Researcher: A tyrosine on one helix of the target, the tail fiber assembly protein from Photorhabdus, is touched by two loops of our starting nanobody. I'd like to understand the interface around it.

The target sequence is: MDRITMNYYLNIVTGAIHGFDDSQIHLIMDDFRKLTPEEEYNHLHPKPSKEQLIKEADFEKHLLLSNANNYITPLQDAIDLNMATDEEKSLLVALKRYRILLNRIDVSLAPDINWPEKPA

The starting nanobody is: DVQLQESGGGSVQAGGSLTLSCTASGLDFKFVNMGWYRQAPGKERELIATILNNGEIFYKDSVQGRFIITRDNTGDNTKSTVTLQMNRLKPEDTAVYYCNTDSLIFKTNTWGQGTRVTVSS

Predicted structure:
Amino acid sequence: MDRITMNYYLNIVTGAIHGFDDSQIHLIMDDFRKLTPEEEYNHLHPKPSKEQLIKEADFEKHLLLSNANNYITPLQDAIDLNMATDEEKSLLVALKRYRILLNRIDVSLAPDINWPEKPA
Amino acid sequence: DVQLQESGGGSVQAGGSLTLSCTASGLDFKFVNMGWYRQAPGKERELIATILNNGEIFYKDSVQGRFIITRDNTGDNTKSTVTLQMNRLKPEDTAVYYCNTDSLIFKTNTWGQGTRVTVSS
Repeated sequence: MDRITMNYYLNIVTGAIHGFDDSQIHLIMDDFRKLTPEEEYNHLHPKPSKEQLIKEADFEKHLLLSNANNYITPLQDAIDLNMATDEEKSLLVALKRYRILLNRIDVSLAPDINWPEKPA
Repeated sequence: DVQLQESGGGSVQAGGSLTLSCTASGLDFKFVNMGWYRQAPGKERELIATILNNGEIFYKDSVQGRFIITRDNTGDNTKSTVTLQMNRLKPEDTAVYYCNTDSLIFKTNTWGQGTRVTVSS
């Protein structure tokens, strides 16, 4: 399947951006200006919307919560059976604090979110 | 130390498929998360898929439904192989793809050397 190379132009009257392949060059009108490389990059990679930023923050929150819970469960079992080392006890406390802070994250504030640090 | 061996990158036309593979050793992988990140030209490295030590899978929205992450540990959990099947590839998938291991218990976060994927339109 052959490659199709697109060239992008701004309609300076309407503000719309149009893409033309090599066979469509004759459709480019006088009030079209070729995008700079930076403008073309930005057109092909638009900045995320507020809705998209919130969705991405929600994804991050759920991933971090699931990860924390996966480590908490076996540590809690060790403590419940009086089999935990001192290091394991300290890690469990740190992970539970981390989980509390994560649950308090308000993703509607994306991208201005202060993520808690992972416990060490 | 953790050792990572990546393979599978290359060039493909839009709509095509590639499979990336990564074998990790040097830890007890029962407690290790495996994942794939990518870095497109001029962008920061981003997580695209991860599979946690309990088998739970997370995908970035941009790859959901097109990419499939799978994981296979050896029976003694001394090695883990993570695979990323990439289908219906688009030019915006062009990036260097990195295998990642992450564990809070072992306090490690280890990266592969990266594998280039180029998707031509």

Modeller: That is target Tyr71, with numbering sequential along each chain rather than by an antibody scheme. Binder Leu104 and Ile105 in CDR3 rest against it, and the backbone of Phe31 in CDR1 hydrogen-bonds to it. CDR2 lies along the same helix, from target Phe59 to Asn70. All structures and binding changes here are predicted, not measured. Each candidate carries substitutions in the binder and is compared with the template, the best design so far.

Researcher: Would ordering Phe58 to Met with Tyr59 to Trp give me a better binder?

Modeller: No, a much worse one is predicted. In CDR2, Phe58 covers target Phe59, Leu63 and Ser66, while binder Tyr59 only grazes target Phe59. The candidate has no reliable placement. Losing the flat ring at 58 may be responsible, but the substitutions aren't separated.

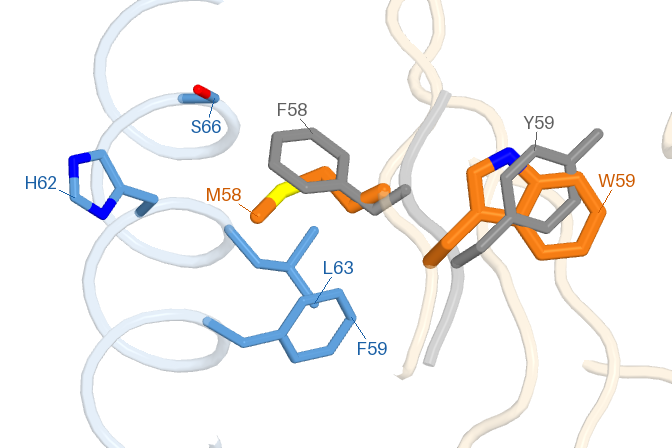
Phe58 to Met and Tyr59 to Trp, overlaid on the earlier pose near target Phe59, His62, Leu63 and Ser66, with old side chains gray, new ones orange and target residues blue. Here and below, any dashes link polar atoms that lie close in one sampled model; some don't hold up in repeat predictions, and the text doesn't count them.

Researcher: Does Ser103 to Arg with Ile105 to Val represent an improvement?

Modeller: No, a predicted regression. In CDR3, Ser103 brushes target Tyr71 and Ile105 leans on it. Valine offers less hydrophobic surface and arginine adds bulk and charge, but the pose becomes too uncertain to say which matters.

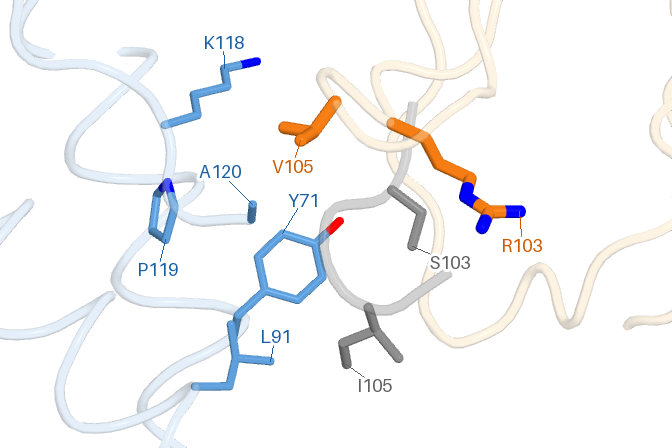
Ser103 to Arg and Ile105 to Val, overlaid on the earlier pose near target Tyr71, Leu91 and Lys118.

Researcher: Say whether Tyr59 to Asn with Leu104 to Trp raises binding.

Modeller: It does, in the prediction, and this becomes the template. Leu104 touched target Tyr71 and Lys118. Tryptophan reaches target Asn67, Ala68, Tyr71, Leu91, Leu95, Tyr98 and Pro119, and hydrogen-bonds to the Pro119 backbone. Binder Leu52 also gains target Asn67, while position 59 stays peripheral. A large ring filling a mostly hydrophobic pocket is the likely explanation, though it isn't tested alone.

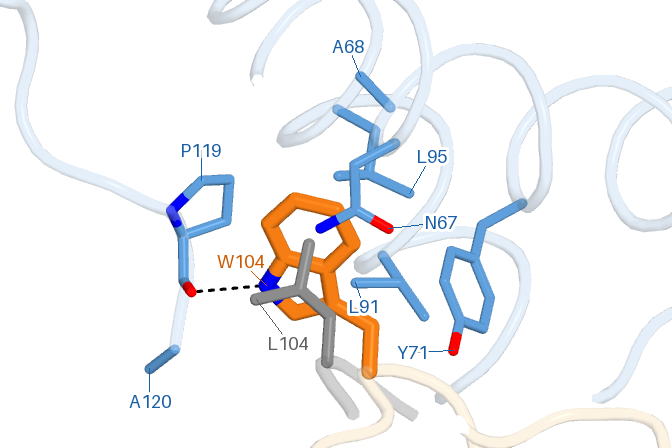
Leu104 to Trp among target Asn67, Ala68, Tyr71, Leu91, Leu95 and Pro119.

Researcher: Do Phe31 to Tyr, Glu56 to Gln, Asn59 to Tyr and Trp104 to Leu leave the target bound more firmly?

Modeller: No, less firmly, as modelled. The pose shifts, and Leu104 keeps only target Tyr71 from the pocket. Tyr31 retains the backbone hydrogen bond, and positions 56 and 59 remain marginal, so I suspect the emptied pocket.

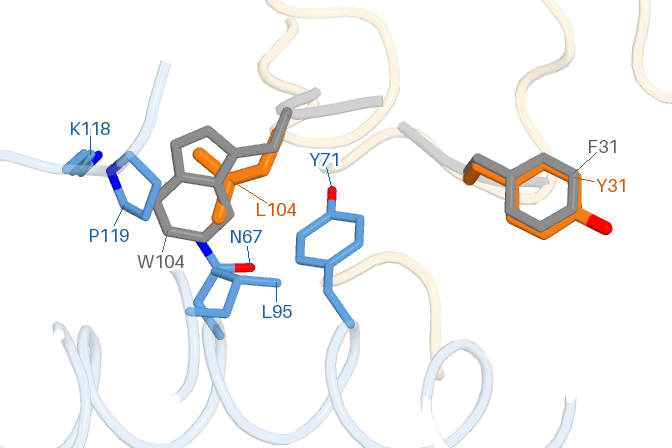
Trp104 to Leu and Phe31 to Tyr near target Asn67, Tyr71, Leu95 and Pro119, with the old binder overlaid on the new pose.

Researcher: Does Asn54 to Asp with Trp104 to Val bring about stronger binding?

Modeller: No, predicted binding weakens sharply, with no dependable pose. Asn54 in CDR2 hydrogen-bonds to target Asn70, and aspartate replaces its donor group with a charge. Valine is far too short to span tryptophan's pocket. Either could contribute.

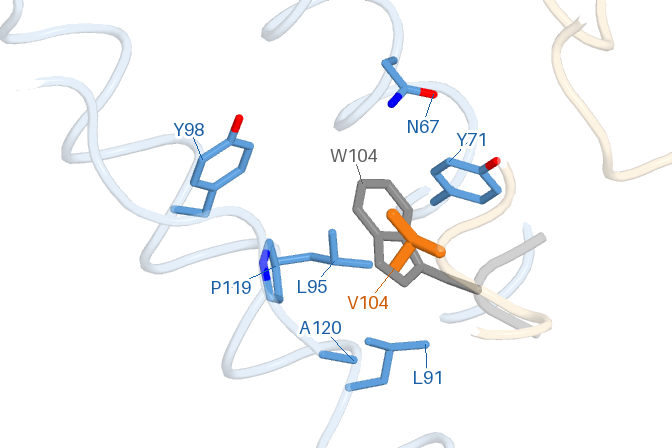
Trp104 to Val beside target Tyr71, Leu91, Leu95, Tyr98 and Pro119.

Researcher: Would Phe58 to Tyr give me a better binder?

Modeller: No, it is expected to be far worse. The template's Phe58 lies against target Phe59, His62, Leu63 and Ser66. Tyrosine keeps only Phe59 and Leu63, although binder Trp104 picks up target Lys118. Since only a hydroxyl is added, I infer that this patch has little room for a polar tip.

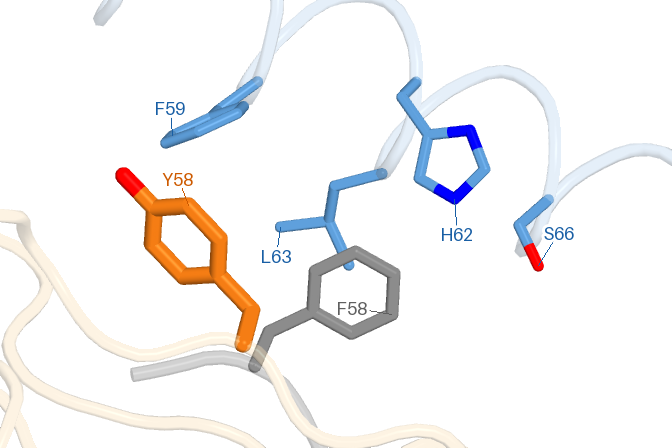
Phe58 to Tyr beside target Phe59, His62, Leu63 and Ser66.

Researcher: Is Phe58 to His an improvement?

Modeller: No, a computed regression. The smaller, more polar ring also loses target His62 and Ser66. Binder Leu52 leaves target Leu63 and Asn67, and Phe31 loses its bond to target Tyr71. Trp104 gains target Lys118 and a backbone bond to Tyr71, apparently without compensating. Aromaticity alone seems insufficient at 58.

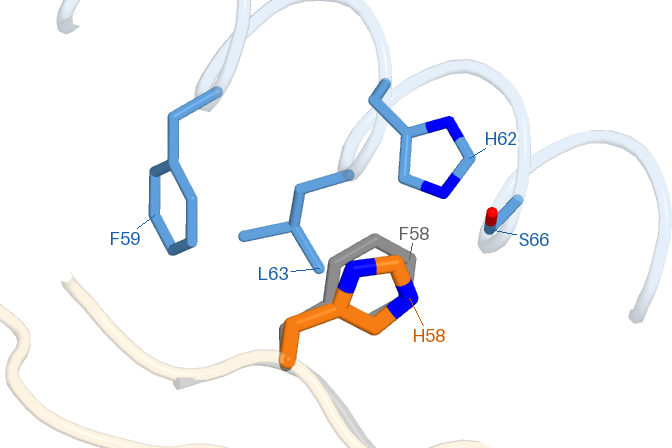
Phe58 to His near target Phe59, His62, Leu63 and Ser66, with the old binder overlaid on the new pose.

Researcher: Tell me whether Phe31 to Ile raises binding.

Modeller: It doesn't; it lowers predicted binding greatly. The backbone bond to target Tyr71 disappears. Binder Trp104 loses target Leu91 and its Pro119 bond, and Leu52 loses target Asn67, despite new contacts with target Lys118 and Ala120. Isoleucine branches close to the backbone, which may disturb CDR1 and its neighbours.

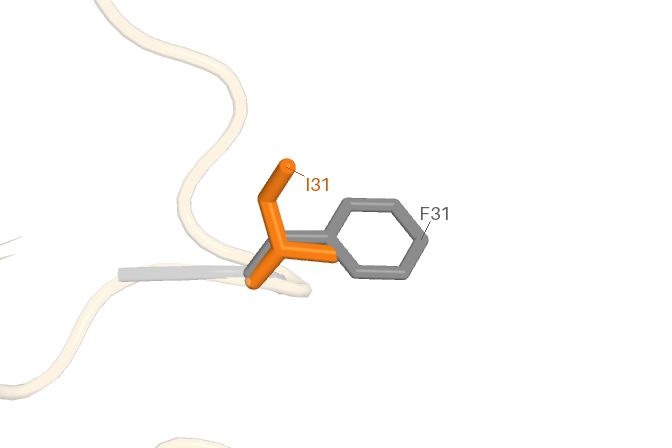
Phe31 to Ile, with no target residue close enough to be drawn.

Researcher: I'm curious whether Phe31 to Arg with Asn53 to Arg holds the target more firmly.

Modeller: No, less firmly, by prediction. Arg53 in CDR2 trades a hydrogen bond to target Asn70 for one to its backbone, and reaches target Tyr71. But Arg31 loses its Tyr71 bond, and binder Trp104 again gives up target Leu91 and the Pro119 bond. The resemblance to Ile31 suggests position 31, without proving it.

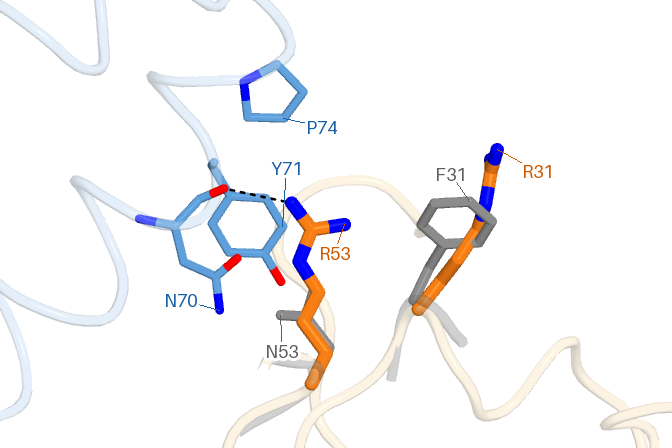
Phe31 to Arg and Asn53 to Arg near target Asn70, Tyr71 and Pro74, with the old binder overlaid on the new pose.

Researcher: Do Asn33 to Trp, Asn54 to Asp, Phe58 to Tyr and Ser103 to Lys strengthen binding?

Modeller: No, modelled binding weakens drastically, and no trustworthy pose emerges. The template's Asn33, Asn54 and Ser103 hydrogen-bond to target Asn67, Asn70 and Tyr71 respectively. Bulk or charge replaces all three, alongside Tyr58, which is already unfavorable alone.

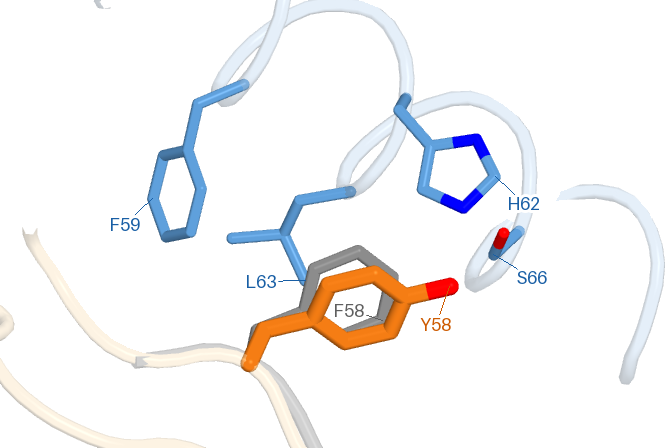
Phe58 to Tyr, overlaid on the earlier pose near target Phe59, His62, Leu63 and Ser66.

Researcher: Would Phe31 to Gly, Phe58 to His, Asn59 to Gly and Ser103 to Phe make a better binder?

Modeller: No, a far worse one is predicted, and its placement is unresolved. Both original phenylalanines go, as does the hydroxyl that bonds to target Tyr71. The glycines may also loosen the loops, but blame can't be apportioned.

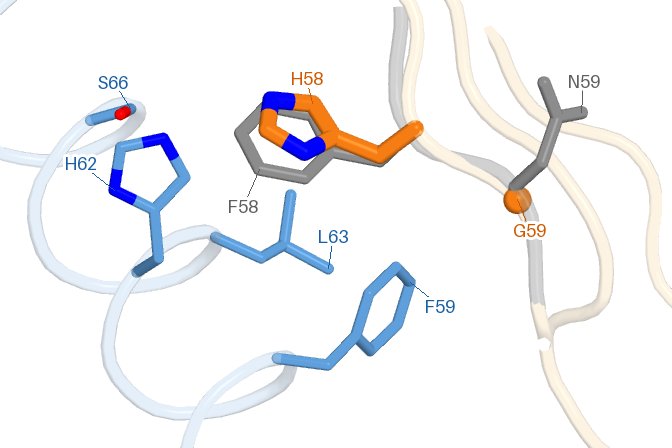
Phe58 to His and Asn59 to Gly, overlaid on the earlier pose near target Phe59, His62, Leu63 and Ser66.

Researcher: Does Leu52 to Tyr improve binding?

Modeller: No, it is a large predicted regression. Leu52 in CDR2 nestles against target Leu63, Ser66 and Asn67. Tyrosine yields no credible pose, perhaps because a long, rigid ring cannot fit so close to the helix.

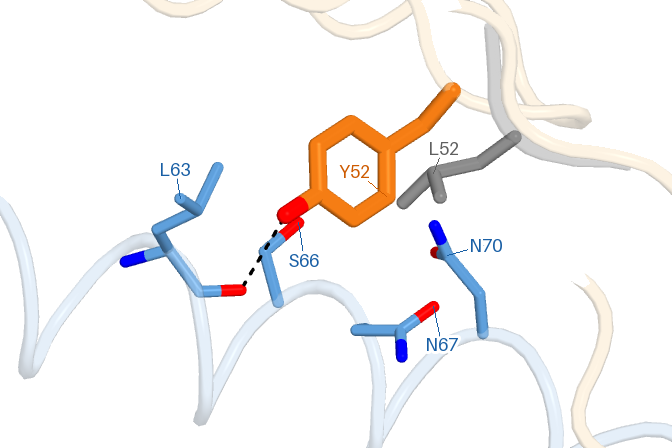
Leu52 to Tyr beside target Leu63, Ser66, Asn67 and Asn70.

Researcher: Say whether Glu56 to Asp, Phe58 to Leu, Ser103 to Asp and Ile105 to Leu raise binding.

Modeller: They don't; computed binding falls steeply. Asp103 and Leu105 both hydrogen-bond to target Tyr71, but the pose shifts. Asp56 has no lasting contact, Leu58 misses target Ser66, Leu52 loses target Leu63 and Asn67, and Phe31 loses its Tyr71 bond. The new contacts apparently don't repay the loosening of CDR2.

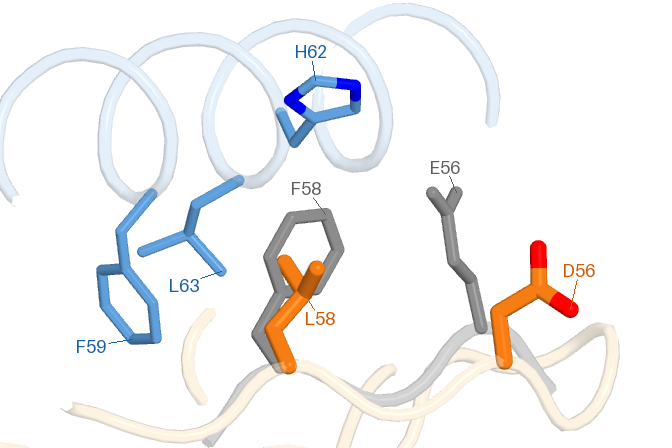
Phe58 to Leu and Glu56 to Asp near target Phe59, His62 and Leu63, with the old binder overlaid on the new pose.

Researcher: Does Leu52 to Glu leave the target bound more firmly?

Modeller: No, much less firmly, as predicted, with no convincing pose. Glutamate would put a charge where leucine meets target Leu63. Together with the tyrosine result, this suggests that 52 needs a compact, nonpolar side chain.

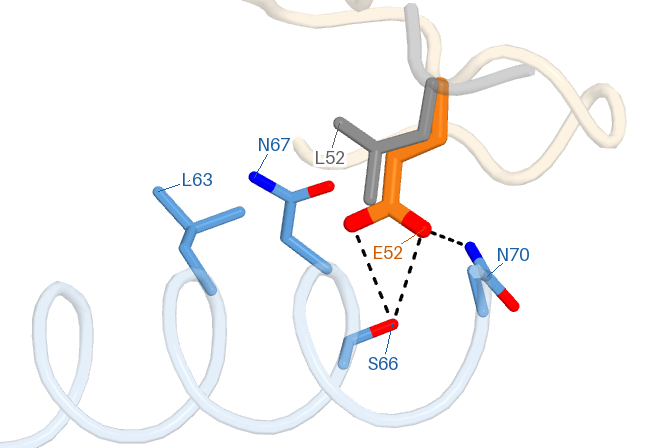
Leu52 to Glu beside target Leu63, Ser66, Asn67 and Asn70.

Researcher: Does Asn53 to Phe bring about stronger binding?

Modeller: Yes, stronger binding is predicted, and this becomes the template. Asparagine's hydrogen bond to target Asn70 gives way to a ring lying against Asn70 and Tyr71, and binder Phe31 gains target Pro74. Covering this surface seems worth more than the polar bond.

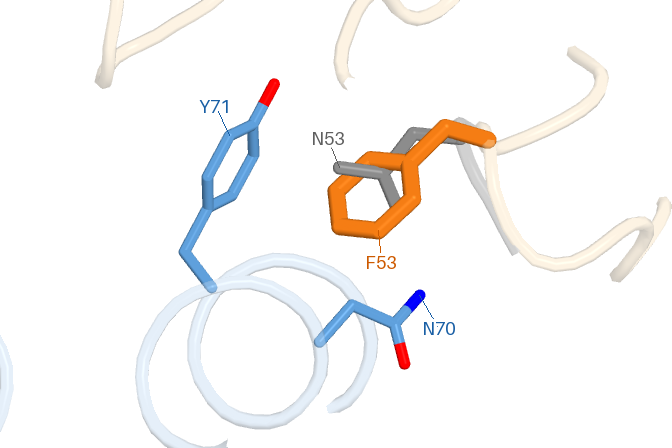
Asn53 to Phe near target Asn70 and Tyr71, with the old binder overlaid on the new pose.

Researcher: Would Thr50 to Tyr, Asn54 to His, Phe58 to Leu and Ile105 to Leu give me a better binder?

Modeller: No, the prediction is far worse, without a settled pose. Thr50 in CDR2 sits against target Leu63, where tyrosine may crowd the helix. The other substitutions alter contacts with target Asn70, the Phe59 patch and Tyr71, so no single cause stands out.

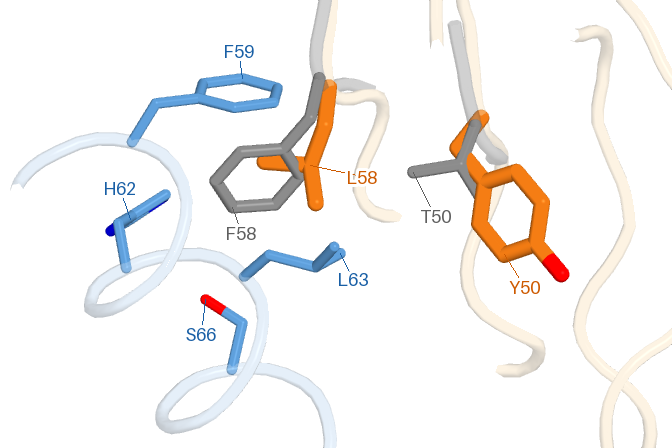
Phe58 to Leu and Thr50 to Tyr near target Phe59, His62, Leu63 and Ser66.

Researcher: Are Phe31 to Leu, Asn33 to Phe, Glu56 to Met and Trp104 to Tyr an improvement?

Modeller: No, a large modelled regression. Tyr104 keeps part of the pocket but loses target Asn67, Ala68, Tyr98 and the Pro119 bond. Phe33 and Met56 cannot maintain the hydrogen bonds to target Asn67 and Ser66, and Ser103 loses its bond to target Tyr71. Leu31 keeps its backbone bond but leaves target Pro74. The losses plausibly add up.

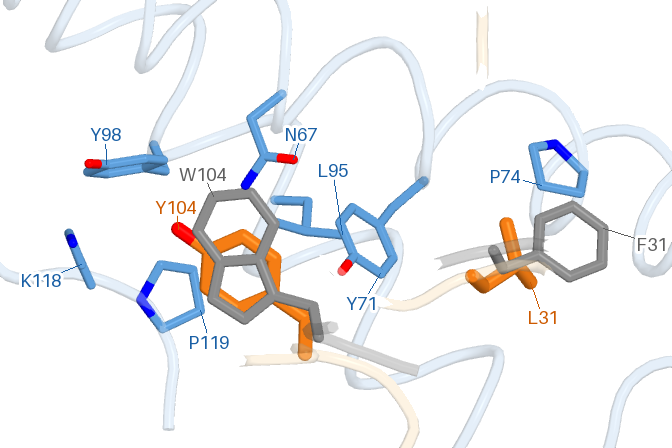
Trp104 to Tyr and Phe31 to Leu near target Asn67, Tyr71, Pro74, Tyr98 and Pro119.

Researcher: Tell me whether Val32 to Thr, Phe53 to Trp, Asn54 to Thr and Phe106 to Tyr raise binding.

Modeller: They do, in the prediction, and all are carried forward. Trp53 spans target Asn70, Tyr71 and Pro74, while Thr54 preserves the Asn70 hydrogen bond. Thr32 only skims target Tyr71, and Tyr106 makes no consistent contact. Binder Phe31 loses target Pro74, and Ser103 its Tyr71 bond. The broader ring at 53 may help, but it isn't isolated.

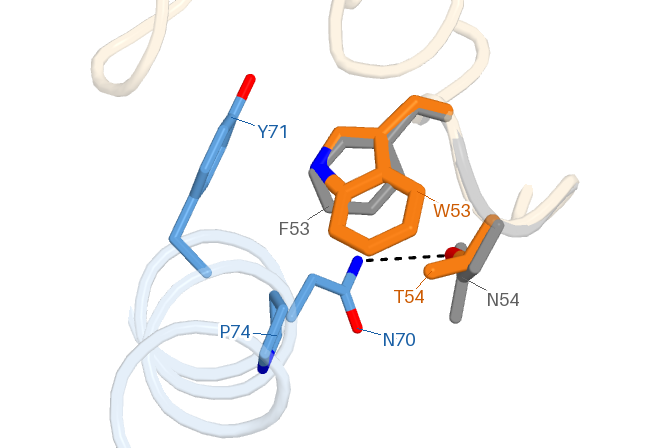
Phe53 to Trp and Asn54 to Thr beside target Asn70, Tyr71 and Pro74.

Researcher: Which design is best overall?

Modeller: That last candidate, with a confidently modelled interface and far better predicted binding than the start. It carries Thr32, Trp53, Thr54, Asn59, Trp104 and Tyr106.

Its sequence is: DVQLQESGGGSVQAGGSLTLSCTASGLDFKFTNMGWYRQAPGKERELIATILWTGEIFNKDSVQGRFIITRDNTGDNTKSTVTLQMNRLKPEDTAVYYCNTDSWIYKTNTWGQGTRVTVSS

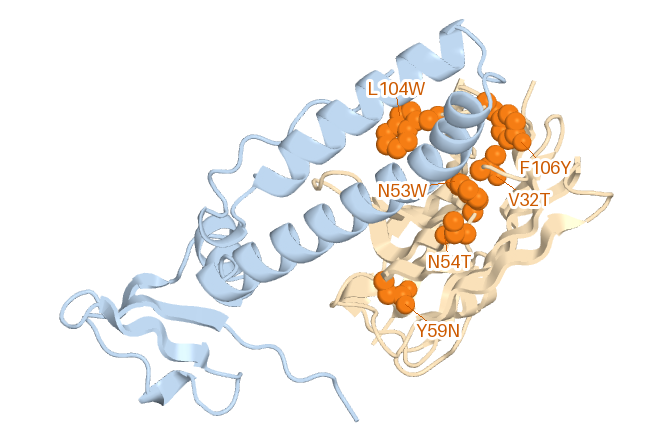
The final complex, with the target pale blue, the binder pale orange and side chains that differ from the start as orange spheres.

Researcher: What does this target want from a binder?

Modeller: The predictions favor hydrophobic side chains fitted to distinct patches. They favor tryptophan at binder 104, filling the pocket of target Tyr71, Leu91, Leu95 and Tyr98 while bonding to the Pro119 backbone, and a large aromatic at 53 over target Asn70 and Tyr71. Along the helix, they favor phenylalanine at 58 and leucine at 52, both against target Leu63. Phe31 is worth keeping, probably to position its backbone at target Tyr71.

The best design also has Ile105 against target Tyr71, small polar residues at 33 and 54 bonding to target Asn67 and Asn70, and a framework salt bridge from Asp61 to target Lys55, though none is tested alone. The predictions argue against polar rings at 58, bulk or charge at 52, isoleucine at 31 and, less cleanly, anything smaller than tryptophan at 104.